The target is desulfoferrodoxin from Sporomusaceae, possibly one domain of the full protein.

Target sequence: MNFYQCEDCGNIAGLITDNGGKLTCCDKQMAKLEANVMEGSKEKHIPVAVKEDDMLKVSVGASPHKMLPEHYTYWVAVTTEDRDEFVYLKPGMVPEATFPYLGKGTVYAYCNVHGLWKSEI

Starting antibody, heavy and light variable domains, each chain numbered sequentially: VH: EVQLVESGGGLVQPGGSLRLSCAASGFTVEYYYIHWVRQAPGKGLEWVAYIHPNEGLTSYADSVKGRFTISADTSKNTAYLQMNSLRAEDTAVYYCARTPGPPGTPDNPIPGNTLAYWGQGTLVTVSS VL: DIQMTQSPSSLSASVGDRVTITCRASQSIDDELAWYQQKPGKAPKLLIYSASRLLSGVPSRFSGSRSGTDFTLTISSLQPEDFATYYCQQSEDLPWTFGQGTKVEIK

This is the structural model for those sequences.
Amino acid sequence: MNFYQCEDCGNIAGLITDNGGKLTCCDKQMAKLEANVMEGSKEKHIPVAVKEDDMLKVSVGASPHKMLPEHYTYWVAVTTEDRDEFVYLKPGMVPEATFPYLGKGTVYAYCNVHGLWKSEI
Amino acid sequence: EVQLVESGGGLVQPGGSLRLSCAASGFTVEYYYIHWVRQAPGKGLEWVAYIHPNEGLTSYADSVKGRFTISADTSKNTAYLQMNSLRAEDTAVYYCARTPGPPGTPDNPIPGNTLAYWGQGTLVTVSS
Amino acid sequence: DIQMTQSPSSLSASVGDRVTITCRASQSIDDELAWYQQKPGKAPKLLIYSASRLLSGVPSRFSGSRSGTDFTLTISSLQPEDFATYYCQQSEDLPWTFGQGTKVEIK
């Protein structure tokens, strides 16, 4: 899944069907988000996914990410061939999420300070 | 171009009040963390407060909590610092500063908790 | 609160000298440290973010490093325009705190 962000208001859009058209927000073309390119602690930002029975348990990251009002993981996503699922987190929560294990895919985590991060499953 | 211009500083007696303004241009203040940082004459830098207008978030240093209030008027693209019950130790140059834009865009490698843009400051003197 | 202990408080050096300024955090702050340059009568200017990353447009003679909770700003060959006060700042935890500053004077 491709994610795009407005540089003015911070809106993030994920395209369900992506035909390559241009997205606009705040009268500007939205910027395509790239995972794992921001500066920041990889051990706190790259999501770690572990299969346990029929579930995928995701931690952000190998060392727990902050969950403060001004610095936290906004959401975690798992994208597979057939399904995409999002878990939205709030300050004070544990930086973890549980999903059904549906096979091969990509796990994303978004931090409001350090941007988009991903790992493969 | 991103610019921040502070105003409203001046001479005030202890126990008095002042309202500082941080007029922003080149961006919409609603979607950014705006910080106030102060520097007493001949001294170092001290973080004072922040606001994120769209998220409805504020935070204050303990030294000003209960006396200072940070706010924003998005229609004027301006942040404010209301300073009440002023003390001699509040004498300082007050800077407003902004963090980088939303993280994760290809051209912005700077973390969102970094003070990348600063105004020129406004002097507040608290003296009898 | 996280205390940032910066040293030295001042130094005097000649053009071309290697200058080293240190900051120590009272607890772990990972890489959440920035270095600022402030010239008299001016606002602070960001030089280095994430402990070691040089902001675009800042001369390559500036560098930053980390060893545990110890952080270092280095100017490899001091230039006349580098006289200023330098501050480290942690952004790991609120309140964000600054080192006391290091005034660099050029002979």

Every structure here is modelled, and every outcome is a computed shift in expected binding; nothing has been measured in a laboratory.

## Step 1: heavy Thr105Leu, light Ser91His

Q: Heavy Thr105Leu swaps a small polar residue for a greasy one in CDR-H3, and light Ser91His puts a ring into CDR-L3. What does the pair do?

A: The predicted effect is neutral, so the baseline stays as it was. Heavy Thr105 packs against the target's Ala31; Leu105 keeps that contact and adds Glu7. Light Ser91 only grazes the target's Lys66, and His91 has no lasting contact. The extra contact from leucine may count for little because Glu7 is charged and leucine cannot answer that charge.

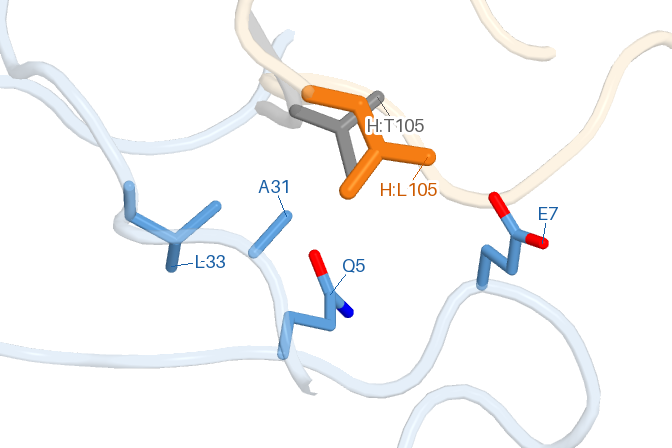
Heavy Thr105Leu, with the old side chain in gray, the new one in orange and target residues Gln5, Glu7, Ala31 and Leu33 in blue. Only one of the repeated predictions is pictured each time, with dashes for its possible hydrogen bonds; the discussion ignores those that don't recur across predictions.

## Step 2: heavy Tyr50Arg, Pro102Val, Pro103Tyr, Pro109Val

Q: Four heavy-chain mutations arrive together: Tyr50Arg in CDR-H2, and Pro102Val, Pro103Tyr and Pro109Val in CDR-H3. Can the loop take them?

A: Together they are predicted to diminish binding, and the baseline is kept. Arg50 does form a salt bridge with the target's Glu70, where Tyr50 had a hydrogen bond. Val109 also gains a backbone pairing with Glu39. But Pro103 had packed on Met38, Asn112, Val113, His114 and Gly115, while Tyr103 makes only glancing contacts. Val102 leaves Gln5, Glu7 and Gly10 for Tyr110. The lost packing in CDR-H3 plausibly outweighs the new salt bridge, though the four are not separated.

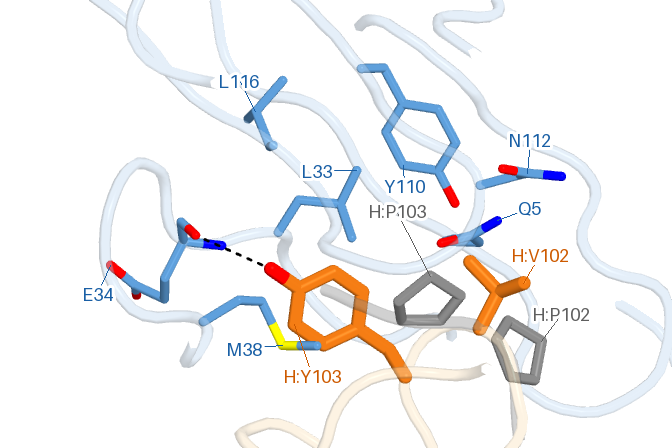
Heavy Pro103Tyr and Pro102Val near target residues Gln5, Leu33, Glu34, Met38, Tyr110, Asn112 and Leu116.

## Step 3: heavy Tyr50Asp, Pro109Asp

Q: Now position 50 of CDR-H2 receives an acid, heavy Tyr50Asp, alongside a second acid in CDR-H3, heavy Pro109Asp. How does the baseline compare?

A: The baseline stays ahead, since the predicted effect of the pair is negative. Tyr50 packs on the target's Glu70 and hydrogen-bonds to it. Asp50 still touches Glu70, but now two negative charges sit close together, and their repulsion is a likely cost. Position 109 grazes Met38 before and after, so its contacts say little about its share.

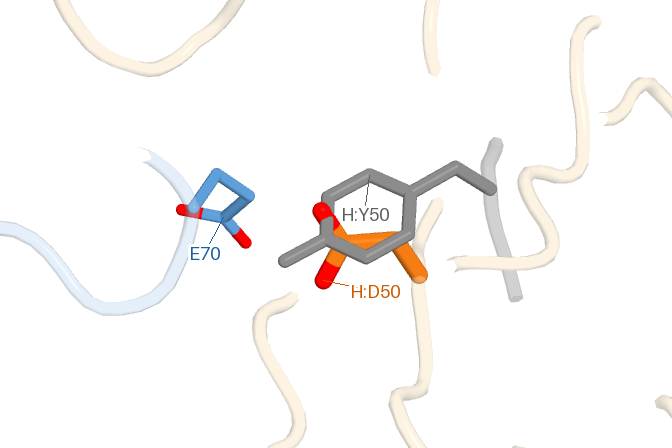
Heavy Tyr50Asp beside target residue Glu70.

## Step 4: light Leu94Lys

Q: A single mutation this time: light Leu94Lys, in CDR-L3, trades a greasy side chain for a positive one. Does the charge matter?

A: Hardly at all: predicted binding is about level, and the baseline is unchanged. Leu94 packs on the target's Glu70, and Lys94 forms a salt bridge with it instead. Light Trp96 also comes to pack on Glu70, and heavy Tyr32 gains a hydrogen bond to Asp8. One plausible reading is that the opposite charges make up for the lost packing without adding more.

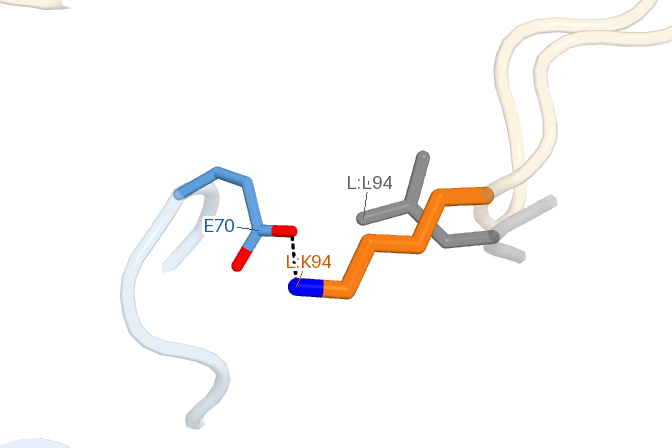
Light Leu94Lys beside target residue Glu70.

## Step 5: light Asp30Tyr

Q: What if an acid in CDR-L1 becomes a large aromatic residue, as in light Asp30Tyr?

A: No real change is predicted, and the baseline holds. Asp30 makes a salt bridge with the target's Lys44. Tyr30 gives that up but packs on Ser41 and Lys44, while heavy Tyr32 gains a hydrogen bond to Asp8. The broader surface of tyrosine may offset the lost charge pairing.

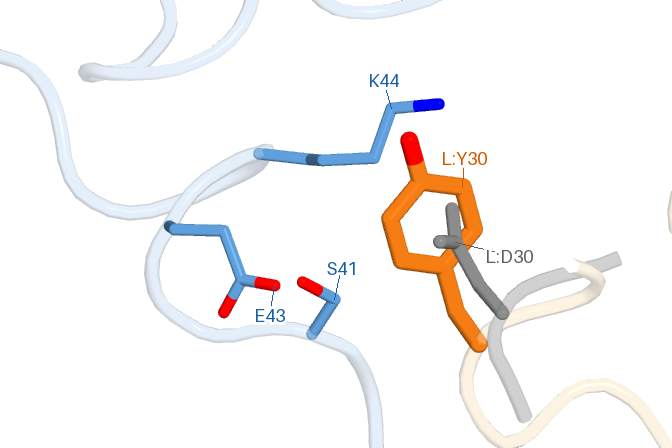
Light Asp30Tyr near target residues Ser41, Glu43 and Lys44.

## Step 6: heavy Pro106Asp, Ile110Phe

Q: Two mutations fall in CDR-H3: heavy Pro106Asp, which adds a charge, and heavy Ile110Phe, which adds an aromatic ring. What becomes of the loop?

A: The pair is predicted to diminish binding by a large margin, so the baseline stays. In the baseline these residues make only light contact, Pro106 with the target's Ala31 and Lys32, and Ile110 with Met38. With the mutations, the model finds no reliable placement for the antibody. There are therefore no new contacts to explain the drop, and nothing shows which mutation is responsible.

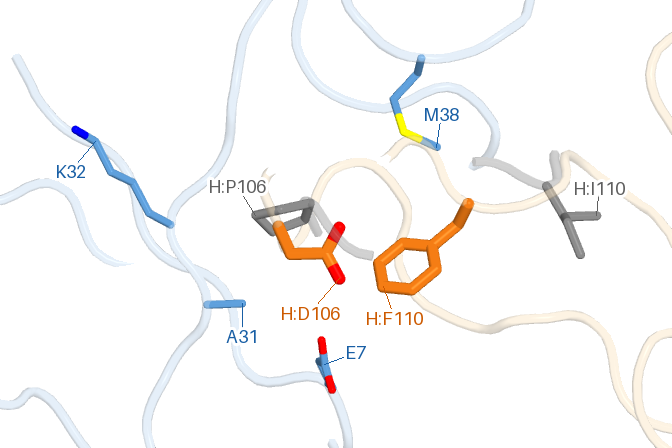
Heavy Pro106Asp and Ile110Phe near target residues Glu7, Ala31, Lys32 and Met38.

## Step 7: heavy Tyr31Val, light Ser91Asn

Q: Heavy Tyr31Val trims an aromatic residue in CDR-H1, and light Ser91Asn enlarges a polar one in CDR-L3. Is the ring at 31 needed?

A: Not by this test, as the predicted effect is neutral and the baseline remains. Tyr31 packs on the target's Asp8 and Cys9; Val31 keeps only Cys9, a contact that suits a small nonpolar side chain. Light Asn91 has no lasting contact, and light Glu92 stops packing on Lys66. These modest losses do not register in the outcome.

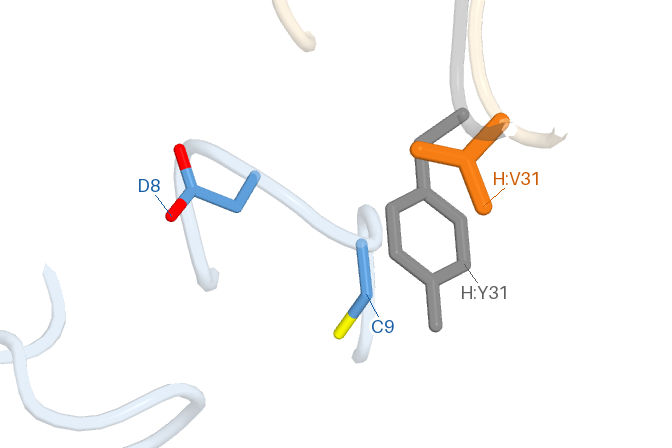
Heavy Tyr31Val near target residues Asp8 and Cys9.

## Step 8: heavy Ile110Tyr, Pro111Glu

Q: Near the end of CDR-H3, heavy Ile110Tyr and heavy Pro111Glu replace two nonpolar residues with a polar ring and an acid. Better or worse?

A: Worse: the predicted effect is negative, and the baseline is retained. Pro111 packs on the target's His114, whereas Glu111 moves to Met38. Tyr110 loses the slight contact Ile110 had with Met38. Nearby, heavy Gly112 loses its backbone pairing with Val113, while light Asp30 gains packing on Lys44. A charged side chain against nonpolar Met38 is probably a poor match, though the two mutations cannot be told apart.

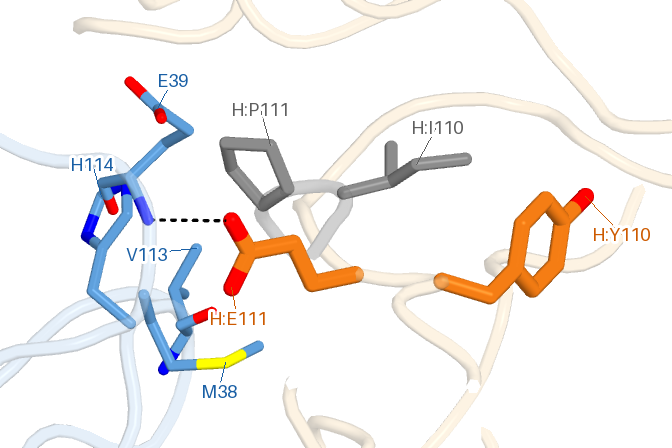
Heavy Pro111Glu and Ile110Tyr near target residues Met38, Glu39, Val113 and His114.

## Step 9: heavy Pro103Trp, light Glu32Tyr

Q: Heavy Pro103Trp brings the largest side chain into CDR-H3, and light Glu32Tyr replaces an acid in CDR-L1 with a ring. Is there room?

A: The two together are predicted to diminish binding greatly, and the baseline stays. Pro103 packs on the target's Met38 and the stretch from Asn112 to Gly115, and light Glu32 hydrogen-bonds to His114. For the variant, no trustworthy placement emerges, so its contacts cannot be compared. Tryptophan's bulk where a compact proline fitted closely is a reasonable suspect, but an unproven one.

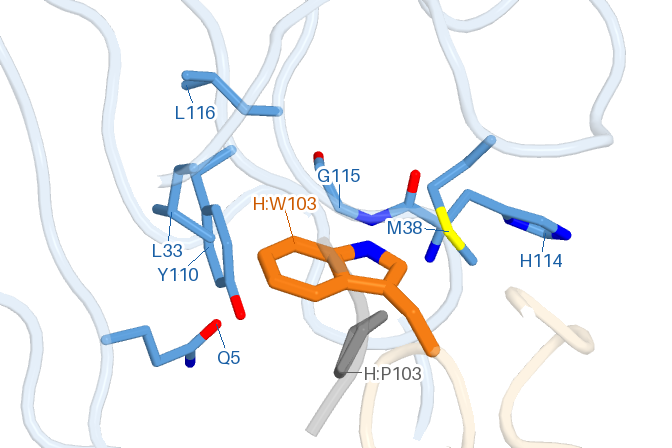
Heavy Pro103Trp, laid onto the earlier design's pose, near target residues Gln5, Leu33, Met38, Tyr110, His114, Gly115 and Leu116.

## Step 10: heavy Asp107Asn

Q: Heavy Asp107Asn is nearly the smallest mutation possible in CDR-H3: similar size, one negative charge fewer. Can so little matter?

A: Yes, it is predicted to boost binding, and this design becomes the new baseline. Asp107 has no lasting contact, while Asn107 lightly touches the target's Glu7, and neighboring heavy Thr105 gains a hydrogen bond to Glu7. Removing a negative charge close to an acid probably helps. Light Asp31 now sits near Glu39, like charge facing like, yet the overall prediction still improves.

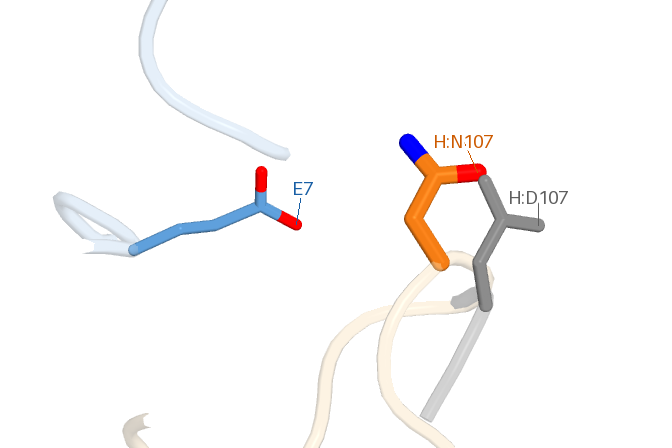
Heavy Asp107Asn beside target residue Glu7.

## Step 11: heavy Tyr32His, light Asp31Gln

Q: On the new baseline, heavy Tyr32His changes one ring for another in CDR-H1, and light Asp31Gln removes a charge in CDR-L1. What follows?

A: The predicted effect is positive, and the pair is carried forward as the baseline. Tyr32 hydrogen-bonds to the backbone of the target's Glu7 and Asp8; His32 bonds to both the backbone and the side chain of Asp8. Light Asp31 had faced Glu39, while Gln31 packs on Gly40 and hydrogen-bonds to its backbone. Relief from the repulsion at Glu39 is a likely contributor, but the gain belongs to the pair.

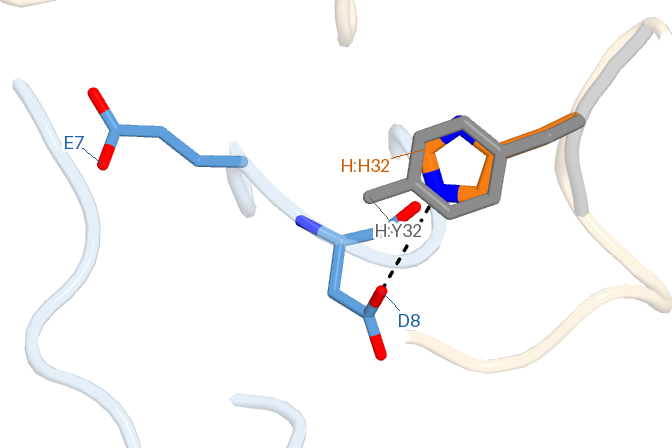
Heavy Tyr32His near target residues Glu7 and Asp8.

## Step 12: heavy Phe27Tyr, light Arg53Ser

Q: Heavy Phe27Tyr adds a hydroxyl in CDR-H1, and light Arg53Ser cuts a long positive side chain in CDR-L2 down to a small one. Is the arginine missed?

A: Apparently not: predicted binding is much the same, and the baseline does not move. Arg53 packs on the target's Glu39, which Ser53 only grazes. Tyr27 loses Phe27's faint contact with Asp8, and heavy Tyr50 no longer packs on Glu70. The contacts do not explain why these losses go unpunished.

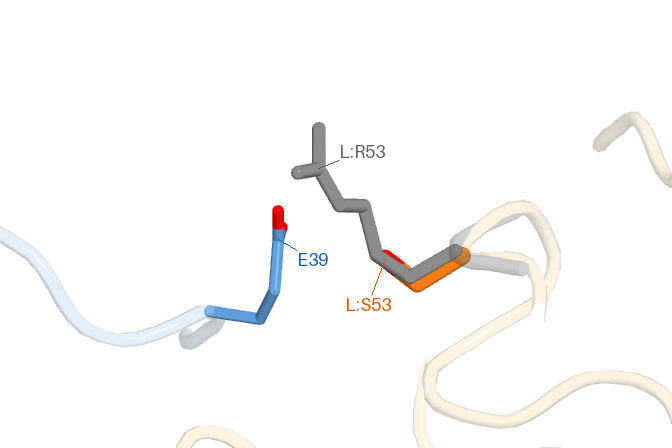
Light Arg53Ser beside target residue Glu39.

## Step 13: heavy Pro102Ala, Ile110Leu, Asn113Ser, light Asp93Thr

Q: Four mild-looking mutations come next: heavy Pro102Ala, Ile110Leu and Asn113Ser in CDR-H3, and light Asp93Thr in CDR-L3. Do they add up to anything?

A: They do, and the predicted effect is negative, so the baseline stands. Ala102 keeps the target's Gln5 and Glu7 but loses Gly10. Leu110 and Ser113 hold the contacts their predecessors had, with Met38 and Val113. Light Asp93 gives up a salt bridge with Lys66, and Thr93 merely grazes it. Heavy Pro103 and Pro111 lose packing on Asn112 and His114, while heavy Tyr33 gains a hydrogen bond to the backbone of Pro69. The missing charge pair at Lys66 is one probable cost among several.

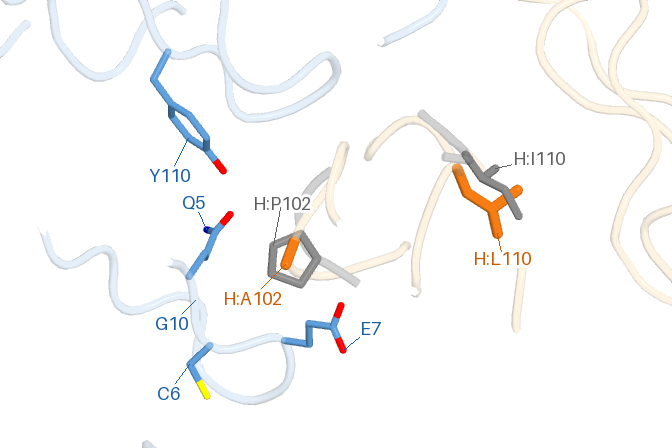
Heavy Pro102Ala and Ile110Leu near target residues Gln5, Cys6, Glu7, Gly10 and Tyr110.

## Step 14: heavy His32Tyr, Gly101Arg, light Asp30Glu, Gln31Asp

Q: Heavy His32Tyr and light Gln31Asp restore two earlier residues, while heavy Gly101Arg in CDR-H3 and light Asp30Glu in CDR-L1 are new. Where does that leave the design?

A: Behind the baseline, which stays: the four are predicted to diminish binding. Tyr32 bonds to the backbone of the target's Glu7 and gives up both bonds to Asp8. Asp31 loses Gln31's contacts with Gly40. Arg101 packs on Gly10, and light Glu30 keeps the salt bridge with Lys44 and adds a hydrogen bond to Ser41. Elsewhere, heavy Pro103 loses Asn112 and light Glu92 loses its salt bridge with Lys44. The lost polar contacts probably outweigh the new ones, though no single mutation can be blamed.

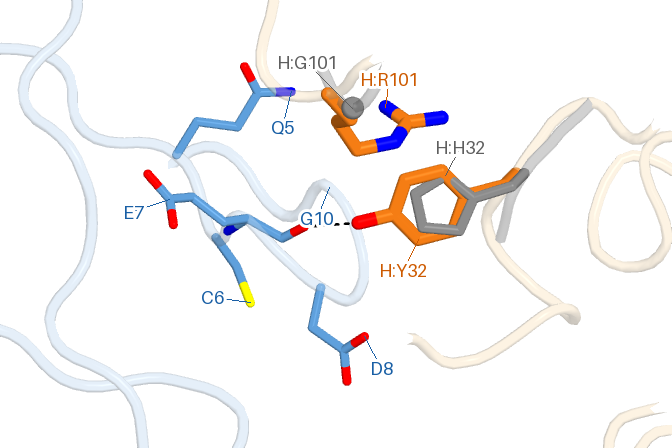
Heavy Gly101Arg and His32Tyr near target residues Gln5, Cys6, Glu7, Asp8 and Gly10.

## Step 15: heavy Glu30Arg, Tyr33Trp, Glu55Lys, Pro106Glu

Q: Four heavy-chain mutations combine: Glu30Arg and Tyr33Trp in CDR-H1, Glu55Lys in CDR-H2 and Pro106Glu in CDR-H3. Do they help or hurt?

A: They help, as a group: the set is predicted to boost binding and becomes the baseline. Glu106 packs on the target's Ala31 and Lys32, pairs with Lys32 through the backbone, and hydrogen-bonds to that residue's backbone through its side chain; Pro106 had only grazed Lys32 and Glu34. Lys55 gains a hydrogen bond to Tyr74, and Trp33 packs on Glu70 as Tyr33 did. Position 30 has no lasting contact either way. Heavy Tyr31 adds packing on Asp8, while light Gln31 loses its bond to Gly40. The new polar contacts plausibly drive the gain, in shares unknown.

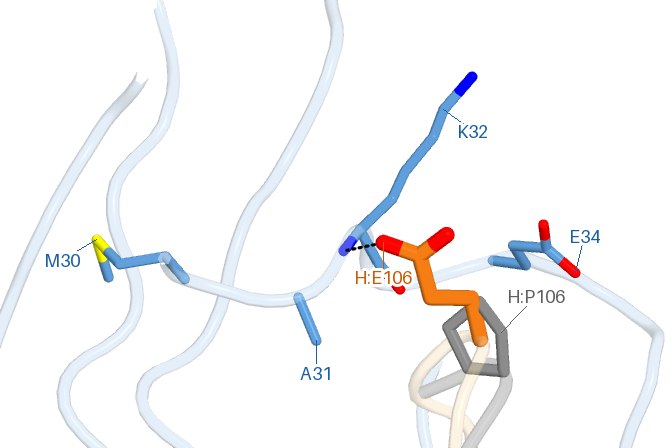
Heavy Pro106Glu near target residues Met30, Ala31, Lys32 and Glu34.

## Step 16: heavy Tyr31Arg, Pro102Thr

Q: Heavy Tyr31Arg puts a positive charge into CDR-H1, and heavy Pro102Thr makes a CDR-H3 proline polar. Does the acidic patch nearby welcome the arginine?

A: The prediction says no: the effect is negative, and the baseline is kept. Arg31 holds the target's Cys9 but not Asp8, despite the opposite charge. Heavy Thr28 and His32 also lose their hydrogen bonds to Asp8, a likely part of the cost. Thr102 packs on Gln5 and Glu7 just as Pro102 did, and heavy Glu106 now lies near Glu34, like charge against like.

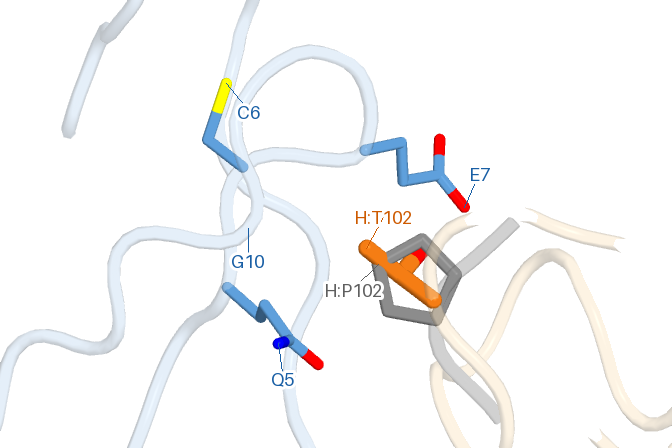
Heavy Pro102Thr near target residues Gln5, Cys6, Glu7 and Gly10.

## Step 17: light Arg53Lys

Q: Light Arg53Lys, in CDR-L2, exchanges one long positive side chain for another. Can the prediction tell them apart?

A: No difference of note is predicted, and the baseline is unchanged. Arg53 packs on the target's Glu39 and forms a salt bridge with it, and Lys53 does both as well. The same charge at a similar length probably does the same job.

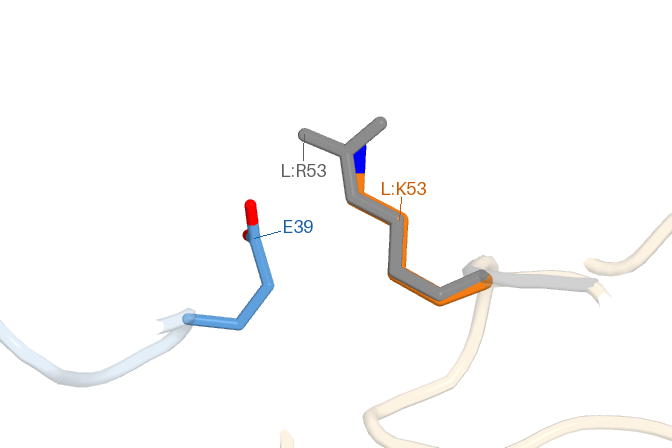
Light Arg53Lys beside target residue Glu39.

## The overall best

The best design is the one from step 15, predicted to bind far better than the starting antibody. It carries heavy Glu30Arg, Tyr32His, Tyr33Trp, Glu55Lys, Pro106Glu and Asp107Asn, with light Asp31Gln.

Final antibody: VH: EVQLVESGGGLVQPGGSLRLSCAASGFTVRYHWIHWVRQAPGKGLEWVAYIHPNKGLTSYADSVKGRFTISADTSKNTAYLQMNSLRAEDTAVYYCARTPGPPGTENNPIPGNTLAYWGQGTLVTVSS VL: DIQMTQSPSSLSASVGDRVTITCRASQSIDQELAWYQQKPGKAPKLLIYSASRLLSGVPSRFSGSRSGTDFTLTISSLQPEDFATYYCQQSEDLPWTFGQGTKVEIK

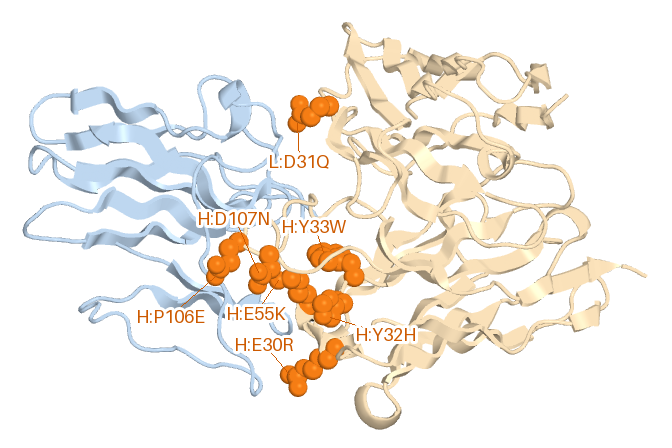
The whole complex, with the target in pale blue, the antibody in pale orange and the side chains that differ from the start as orange spheres.

## What this target wants from a binder

The predictions favor a CDR-H3 that stays compact and nonpolar where it meets Met38 and the stretch from Asn112 to Gly115. Heavy Pro103 carries most of that contact, and both sets that gave it a large ring fared worse. Pro102 and Pro111 also look worth keeping, though their replacements were never tested alone.

Around the target's Glu7 and Asp8, they favor neutral polar side chains: Asn107 is the one gain traced to a single mutation, and His32 belongs to an improved pair. At heavy 106, glutamate came with a gain and aspartate with a collapse, each in company, so a negative charge alone is no guide.

Near Glu70, aromatic residues at heavy 33 and 50 suit the site, and an acid at 50 is best avoided. Light 94 accepts leucine or lysine equally.

The light chain's acids, Asp30, Glu92 and Asp93, answer Lys44 and Lys66, although tyrosine at 30 does as well. By Glu39 and Gly40, glutamine at light 31 looks preferable to aspartate, while light 53 is tolerant. Above all, the predictions advise against placing acids beside the target's own acids, and against crowding the tightly packed prolines.